The target is a putative GntR family transcriptional regulator.

Target sequence: MPEETILRGPALVDAVRDMIIRGELAPGSRVTEPALASAFNVSRVPIREAVRALAAEGFVELRHFGSPTVMNLTERVVHEVRTARAVLEPHTTRLAATQRSDADLAAIREILDEDDRAIDLGQMDRLHRLNSRFHDAVASASGNSVLGGFVHQLSARSEWINTASIPVDNRFFWRDHRDIYDAIEARDADRAESLMAEHVRRAATQPGAHDTGGDDGFTTH

Starting minibinder: SEEFRRMAEELVRAVRAAKTPQQKKFRLIQLGVFRYLLDKHGEYDLYDELYRFSQEVKAELKRQ

In silico complex, binder last:
């Protein structure tokens, strides 16, 4: 462990969330607070606090007795996350088209440029991270920090779902992202909203991510 | 950076030296913490190298 690097508060929560998303802490597995405290070189108190925060975010299930466990990604949970995105993100994208600054556009454009590089290099894990960053950046451009916060949490859970799935090439979503960006750049609020609604709806109905026959647990790990 | 490379090598050795599946899993958690830091410092090549290593170790654990 890098002993000179001590993660605290929000950074510690973010690091543990990333470990769940990346599969270092598998769905349904026990969260062993002493092991995490040792791995992060911190006491158990900040770990307990981070675990509580992650439970509020839907990554961990707290238990009255016994250790907390990483949430199971059931078909129901996947559907609930995708449904929530379909309600919120079209509207935050509409707001982004009207409210975005030039700095907002630059931030979104940089993500799209990194998408191109990641595609060329075949870096699927990086593409999942860039996808969640795209949705976060669009929501941030909405000018509504409350909605932006909700979208941020949904984006993190969506990244987890996508990363936990057996590799299904969803890289065709990159064209959707550029079309949405173009609408935001043009300040075309109706088109931006419609494109994001279609984008999120299409992701929710993809057979490989959601409908794999239901019994093997592919999309629900 | 050279310091990040050295730290990566130490963590890889610790994973390989682990004698039980539980010890290997703990060392993979430590490697995961380090990969998080690599990402925050823009060390993407080393991140990808260690990610591939971790996936190989996880695959070995499943076969056992």
């Amino acid at each position: 462990m890098p002993e000179e690097t001590i993660l605290r508060g929000p950074a510690l929560v973010d690091a543990v969330r990333d470990m769940i998303i990346r599969g270092e802490l598998a769905p349904g597995s026990r969260v062993t607070e002493p092991a995490l405290a040792s791995a992060f070189n911190v006491s158990r108190v900040p770990i307990r606090e981070a675990v509580r925060a992650l439970a509020a975010e839907g990554f961990v299930e707290l238990r009255h007795f016994g250790s907390p466990t990483v949430m199971n990604l059931t078909e129901r949970v996947v559907h609930e996350v995708r449904t929530a995105r379909a309600v919120l993100e079209p509207h935050t994208t509409r707001l982004a088209a009207t409210q975005r600054s030039d700095a907002d556009l630059a931030a979104i454009r940089e993500i799209l440029d990194e998408d191109d590089r990641a595609i060329d290099l075949g870096q699927m894990d990086r593409l999942h991270r860039l996808n969640s960053r795209f949705h976060d950046a669009v929501a941030s451009a909405s000018g509504n920090s409350v909605l932006g916060g909700f979208v941020h949490q949904l984006s993190a859970r969506s990244e987890w779902i996508n990363t936990a799935s057996i590799p299904v090439d969803n890289r065709f979503f990159w064209r959707d992202h550029r079309d949405i960006y173009d609408a935001i750049e043009a300040r075309d609020a109706d088109r931006a909203e419609s494109l994001m609604a279609e984008h999120v709806r299409r992701a929710a109905t993809q057979p490989g991510a959601h409908d794999t026959g239901g019994d093997d647990g592919f999309t629900t790990h | 950076s050279e310091e990040f490379r050295r730290m990566a090598e130490e963590l890889v050795r610790a994973v390989r030296a682990a004698k039980t599946p539980q010890q290997k899993k703990f060392r993979l958690i430590q490697l995961g913490v380090f990969r998080y830091l690599l990402d925050k410092h823009g060390e993407y090549d080393l991140y990808d190298e260690l990610y591939r290593f971790s996936q190989e170790v996880k695959a070995e654990l499943k076969r056992q």

All structures and outcomes here come from computation, not from laboratory measurement.

## Trial 1: Positions 28 and 29

What do p.Leu28Asn and p.Ile29Phe do in the binder's second helix? The pair is computed to be strongly unfavorable, so the starting design remains the current lead. Binder Leu28 only grazes target Glu24, while Ile29 rests against target Met19. The variant cannot be placed reliably on the target, leaving no new contacts to explain the result.

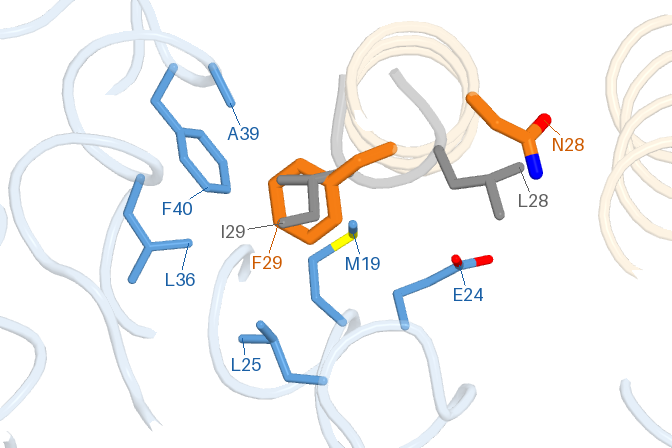
Mutations p.Leu28Asn and p.Ile29Phe, with old side chains gray, new ones orange, and target residues including Met19 and Glu24 blue. Each close-up shows one of several predicted models, with close polar atoms joined by dashes; the discussion ignores those that don't recur across predictions.

## Trial 2: Positions 54 and 58

How does the third helix take p.Ser54His and p.Lys58Gln? Together they are computed to be unfavorable. His54 makes fuller contact with target Glu24 than serine does, but Gln58 trades lysine's salt bridge to Glu24 for a hydrogen bond to the target's Gly23 backbone. Losing that charge pair may outweigh the added packing.

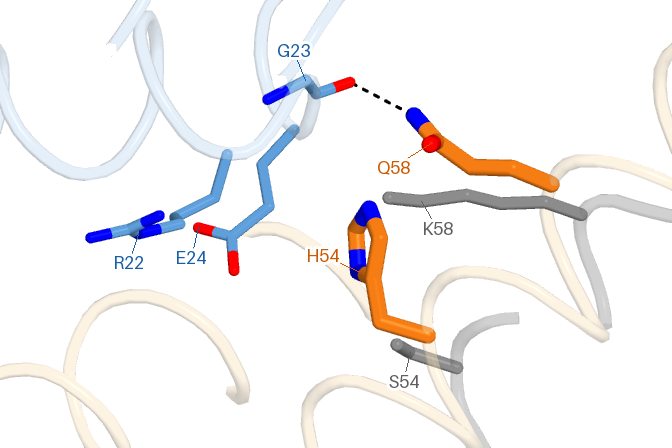
Mutations p.Ser54His and p.Lys58Gln beside target Arg22, Gly23 and Glu24.

## Trial 3: Positions 33 and 39

What if the second helix carries p.Val33Asn and p.Asp39Thr? The effect is computed to be very unfavorable, and no dependable binding arrangement emerges. In the current lead, Val33 sits against target Met1, Ala39 and Phe40, and Asp39 pairs with target Arg129. A polar amide plausibly suits that greasy patch poorly, though threonine also removes a charge.

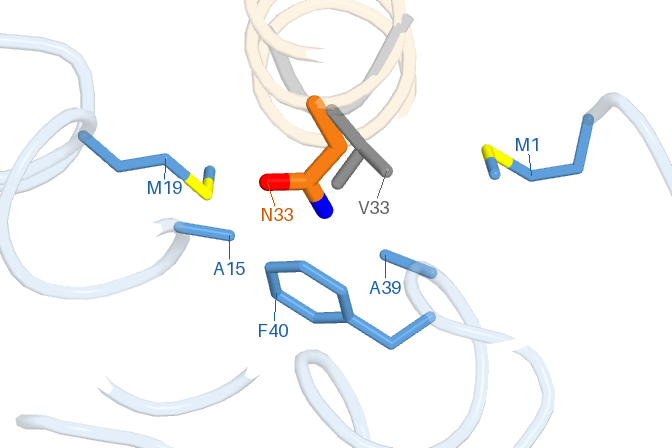
Mutation p.Val33Asn, overlaid on the earlier design's pose, near target Met1, Ala39 and Phe40.

## Trial 4: Positions 37 and 39

How do p.Leu37Ile and p.Asp39Tyr fare on the same helix? They are computed to be favorable, and both enter the current lead. Binder residue 37 shifts from target Pro2, Thr5 and Leu7 to Met1 and Thr5. Tyr39 gives up the salt bridge to target Arg129 but still lies against it. Aromatic rings pack well with arginine, which may compensate, although neither mutation is tested alone.

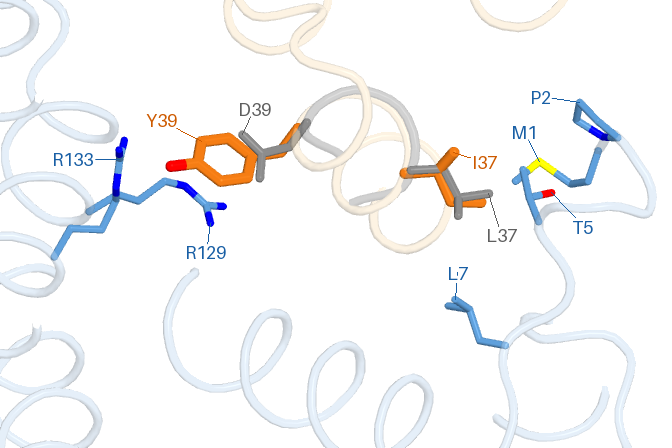
Mutations p.Leu37Ile and p.Asp39Tyr with target Met1, Thr5 and Arg129.

## Trial 5: Across three helices

What comes of combining p.Glu3Ala, p.Ile29Leu, p.Gly32Ala and p.Asp48Glu? The set is computed to be favorable, and all four are carried forward. Leu29 keeps target Met19 and also reaches Ala35, Leu36 and Ala39. Ala32 settles against target Glu24, which glycine hardly reaches, and alanine generally stabilizes helices.

Ala3, in the first helix, has no lasting target contact, while Glu48, in the third, exchanges a hydrogen bond to target Gln123 for a spot near the like-charged Asp125. Fuller packing at 29 and 32 may offset this and a few losses elsewhere.

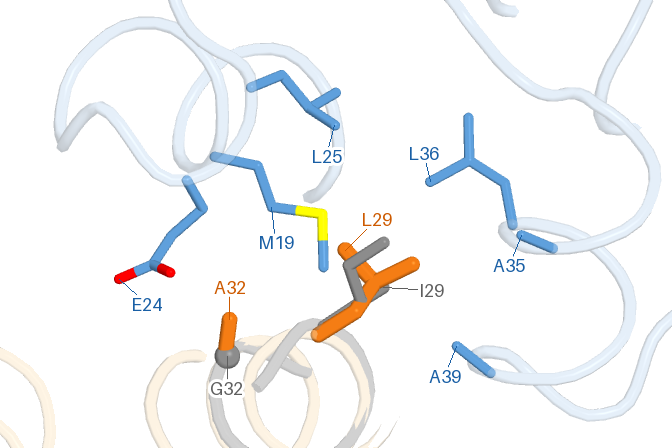
Mutations p.Ile29Leu and p.Gly32Ala among target Met19, Glu24, Ala35, Leu36 and Ala39.

## Trial 6: Positions 29, 37, 39 and 48

Where do p.Leu29Ile, p.Ile37Leu, p.Tyr39Glu and p.Glu48Asp take the design? This combination is computed to be strongly unfavorable. Ile29 loses touch with target Ala35 and Leu36, Leu37 regains target Leu7, and Asp48 has no stable partner. Glu39 forms salt bridges with target Arg22 and Arg129 but also approaches Asp18. Thinner packing and charge repulsion could both contribute.

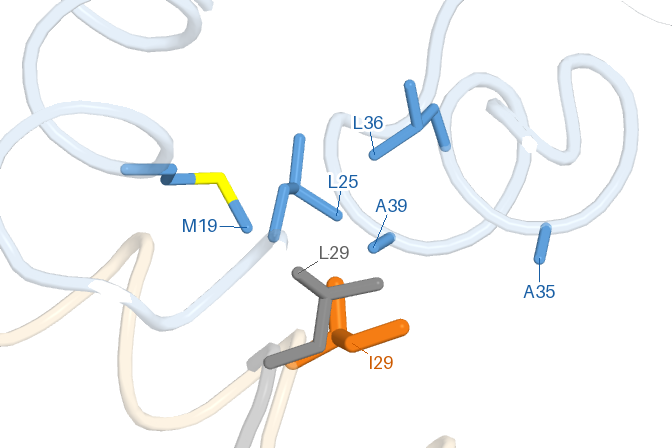
Mutation p.Leu29Ile facing target Met19, Ala35, Leu36 and Ala39.

## Trial 7: Positions 29 and 48

What about p.Leu29His with p.Glu48Asp? The change is computed to be highly unfavorable, and the binder's placement becomes uncertain. Leu29 occupies a nonpolar patch around target Met19 and Leu36, where burying polar histidine is probably costly. An effect from shortening the acid near target Asp125 cannot be excluded.

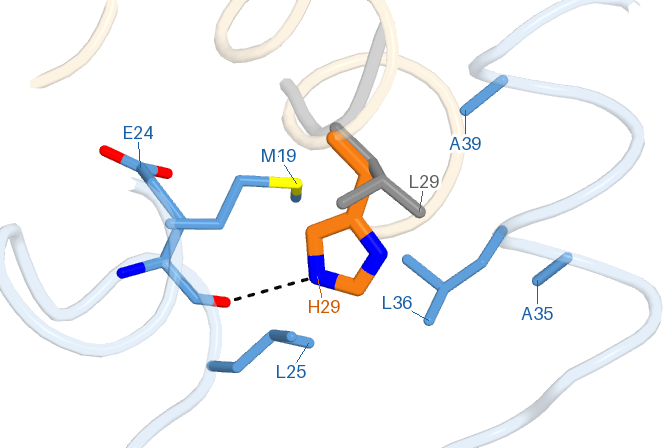
Mutation p.Leu29His near target Met19, Leu25 and Leu36.

## Trial 8: Positions 35 and 36

How does the second helix respond to p.Arg35Leu and p.Tyr36Leu? These mutations are computed to be very unfavorable, with no trustworthy model of the complex. In the current lead, Arg35 pairs with target Glu24, and Tyr36 spreads across target Leu7, Asp14, Ala15 and Asp18. Leucine offers neither the charge nor the broad ring, so either loss may matter.

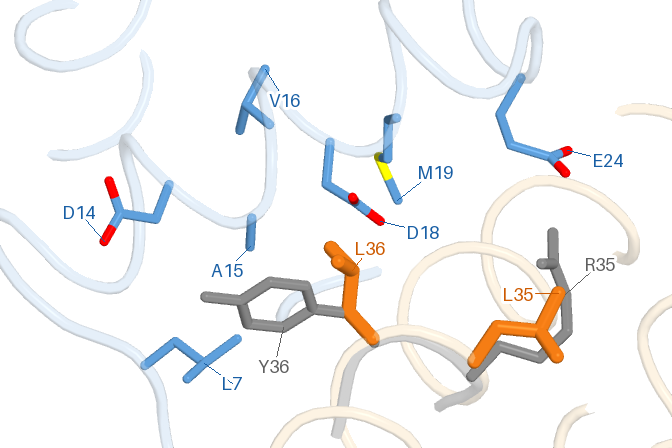
Mutations p.Arg35Leu and p.Tyr36Leu, overlaid on the earlier design's pose, with target Leu7, Asp14, Asp18 and Glu24.

## Trial 9: Positions 37 and 39 again

What do p.Ile37Leu and p.Tyr39Glu do by themselves? They are computed to be unfavorable. Leu37 adds target Leu7, and binder Tyr36 and Lys40 gain polar bonds to target Asp14. Glu39 pairs with target Arg129, but it sits near the acidic Asp18, and binder Tyr47 loses its hydrogen bond to Arg129. The setback is smaller than in trial 6, suggesting that Ile29, Asp48 or both add to the cost there.

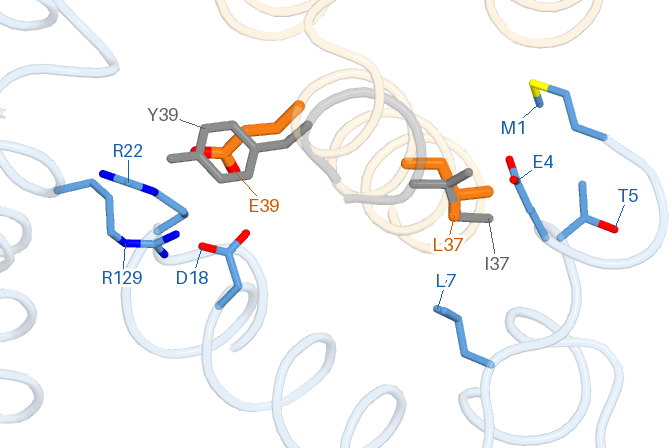
Mutations p.Ile37Leu and p.Tyr39Glu beside target Thr5, Leu7, Asp18 and Arg129.

## Trial 10: Positions 36, 39, 48 and 58

What follows from p.Tyr36Phe, p.Tyr39Glu, p.Glu48Asp and p.Lys58Arg? The result is computed to be unfavorable. Phe36 preserves tyrosine's packing, Arg58 keeps the salt bridge to target Glu24, and Asp48 just brushes target Gln123. Glu39 again lies near target Asp18, and binder Tyr47 again loses its bond to target Arg129. That recurring pattern casts suspicion on Glu39 without isolating it.

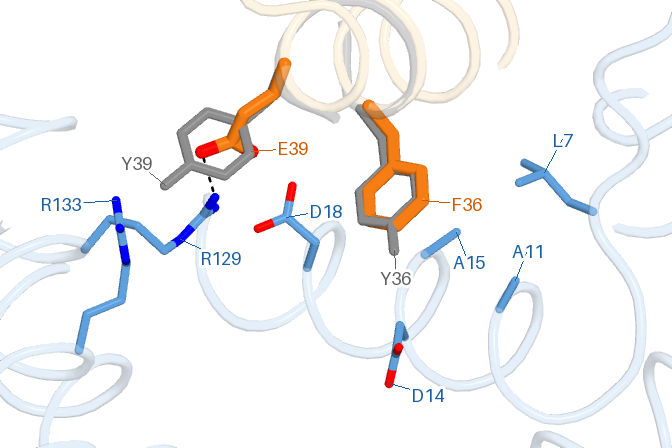
Mutations p.Tyr36Phe and p.Tyr39Glu with target Leu7, Asp14, Asp18 and Arg129.

## Trial 11: Two amides

How do p.Tyr36Gln and p.Glu48Asn compare with the current lead? The pair is computed to be strongly unfavorable, and no convincing bound structure appears. Asn48 removes a negative charge near target Asp125, which should ease repulsion. The likelier cause is therefore losing the binder's ring over target Leu7 and Ala15, in keeping with trial 8.

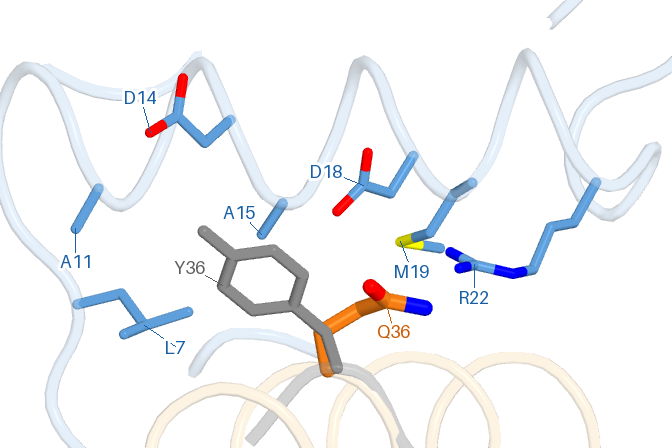
Mutation p.Tyr36Gln near target Leu7, Asp14, Ala15 and Asp18.

## Trial 12: Exchanging rings

What happens with p.Phe4Met, p.Leu29Phe, p.Tyr44His and p.Tyr47Trp? Collectively they are computed to be unfavorable. Phe29 reaches farther, to target residues including Leu25, Phe40 and Phe218, and the binder shifts. Met4 merely skims target Glu4. In the third helix, His44 loses tyrosine's contact with target Arg126, and Trp47 loses the hydrogen bonds to target Asp125 and Arg129. The extra packing apparently cannot make up the difference.

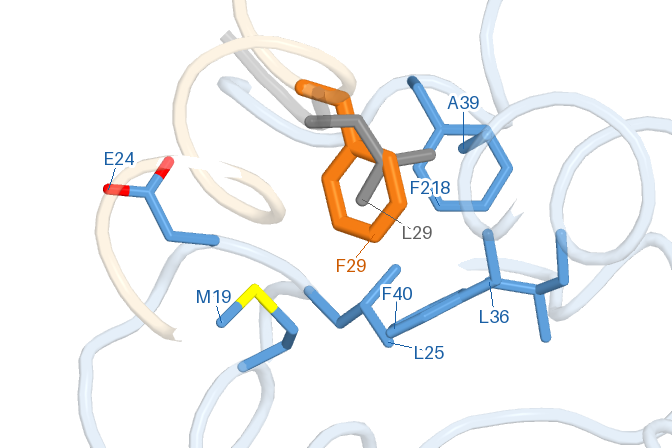
Mutation p.Leu29Phe among target Met19, Leu25, Phe40 and Phe218.

## Trial 13: Positions 26 and 29

What if p.Phe26Val and p.Leu29Trp redistribute bulk along the second helix? Doing so is computed to be highly unfavorable. Phe26 covers target Ala35, Ser38 and Ala39, a surface valine scarcely reaches. Trp29 adds target Leu25 and a hydrogen bond to the Glu24 backbone, but binder Val33 loses target Met19 and Ala39. The large indole may be holding its neighbor away.

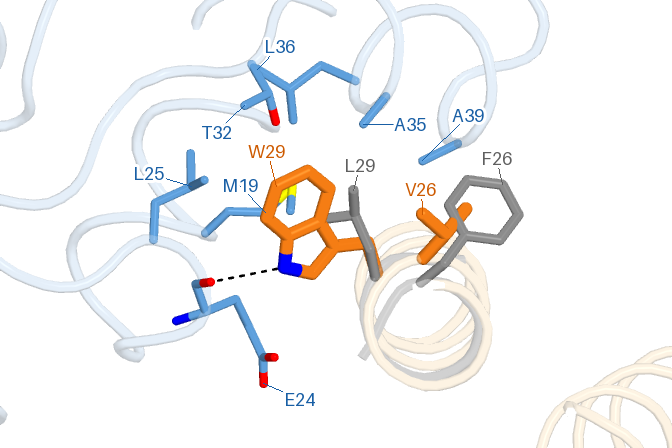
Mutations p.Phe26Val and p.Leu29Trp with target Met19, Glu24, Ala35 and Ala39.

## Trial 14: Positions 4 and 32

What is the effect of p.Phe4Leu and p.Ala32Leu? It is computed to be very unfavorable, leaving the binder without a well-defined position. Phe4 has no persistent target contact in the current lead, whereas Ala32 directly faces target Glu24. Leucine may be too large for that gap, though the change at 4 could also disturb the binder's fold.

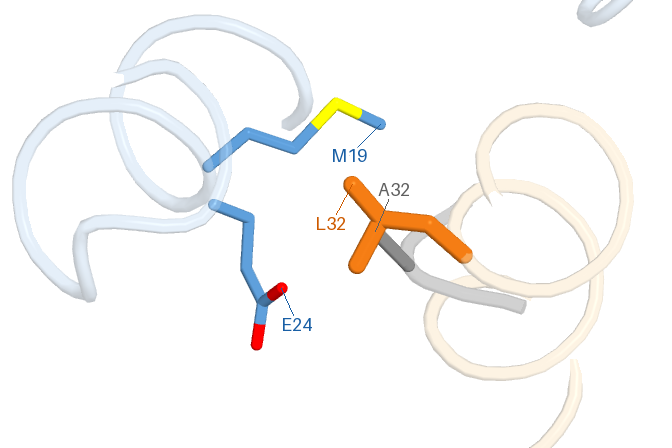
Mutation p.Ala32Leu beside target Met19 and Glu24.

## Trial 15: Positions 55 and 58

How do p.Gln55Lys and p.Lys58Arg play out in the third helix? The pair is computed to be favorable and joins the current lead. Residue 55 makes no consistent target contact before or after. Arg58 retains the salt bridge to target Glu24, lies against it, and hydrogen bonds to the backbone of target Arg22 and Gly23. Binder Tyr36 and Lys40 also regain their bonds to target Asp14.

Arginine's broad guanidinium group may explain the gain, but its backbone bonds are absent in trial 10, so context seems to matter.

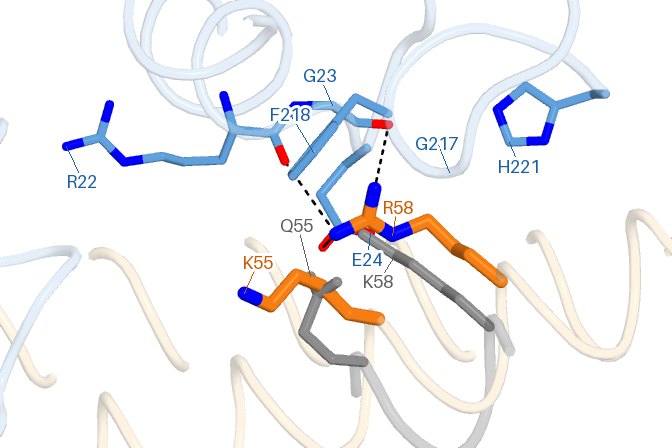
Mutations p.Gln55Lys and p.Lys58Arg near target Arg22, Gly23 and Glu24.

## What the predictions favor

The best design comes from trial 15 and has a far better predicted interface than the start. It carries p.Glu3Ala, p.Ile29Leu, p.Gly32Ala, p.Leu37Ile, p.Asp39Tyr, p.Asp48Glu, p.Gln55Lys and p.Lys58Arg.

Final sequence: SEAFRRMAEELVRAVRAAKTPQQKKFRLLQLAVFRYILYKHGEYDLYEELYRFSKEVRAELKRQ

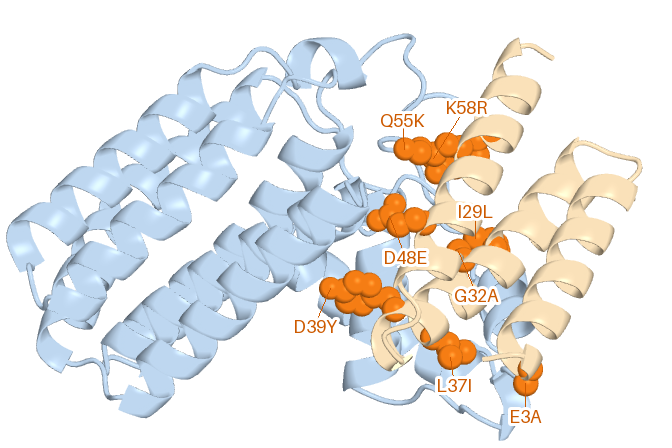
The final complex, with the target pale blue, the binder pale orange, and side chains that differ from the start as orange spheres.

Because every trial combines mutations, individual preferences remain inferences. The predictions favor a nonpolar second-helix face against target Met19 and the Ala35 to Phe40 stretch: a ring at binder position 26, leucine at 29, a small alanine at 32 and valine at 33. Farther along, they favor Ile37 near target Thr5, an aromatic 36 over target Leu7 and Ala15, and Tyr39 against target Arg129.

Around that core, they favor positive charges at binder positions 35 and 58 for target Glu24, Lys40 for target Asp14, and Tyr47 bonding to target Asp125 and Arg129. They argue against polar or oversized residues at 29, a polar 33, bulk at 32, glutamate at 39, and removing the rings at 26 or 36.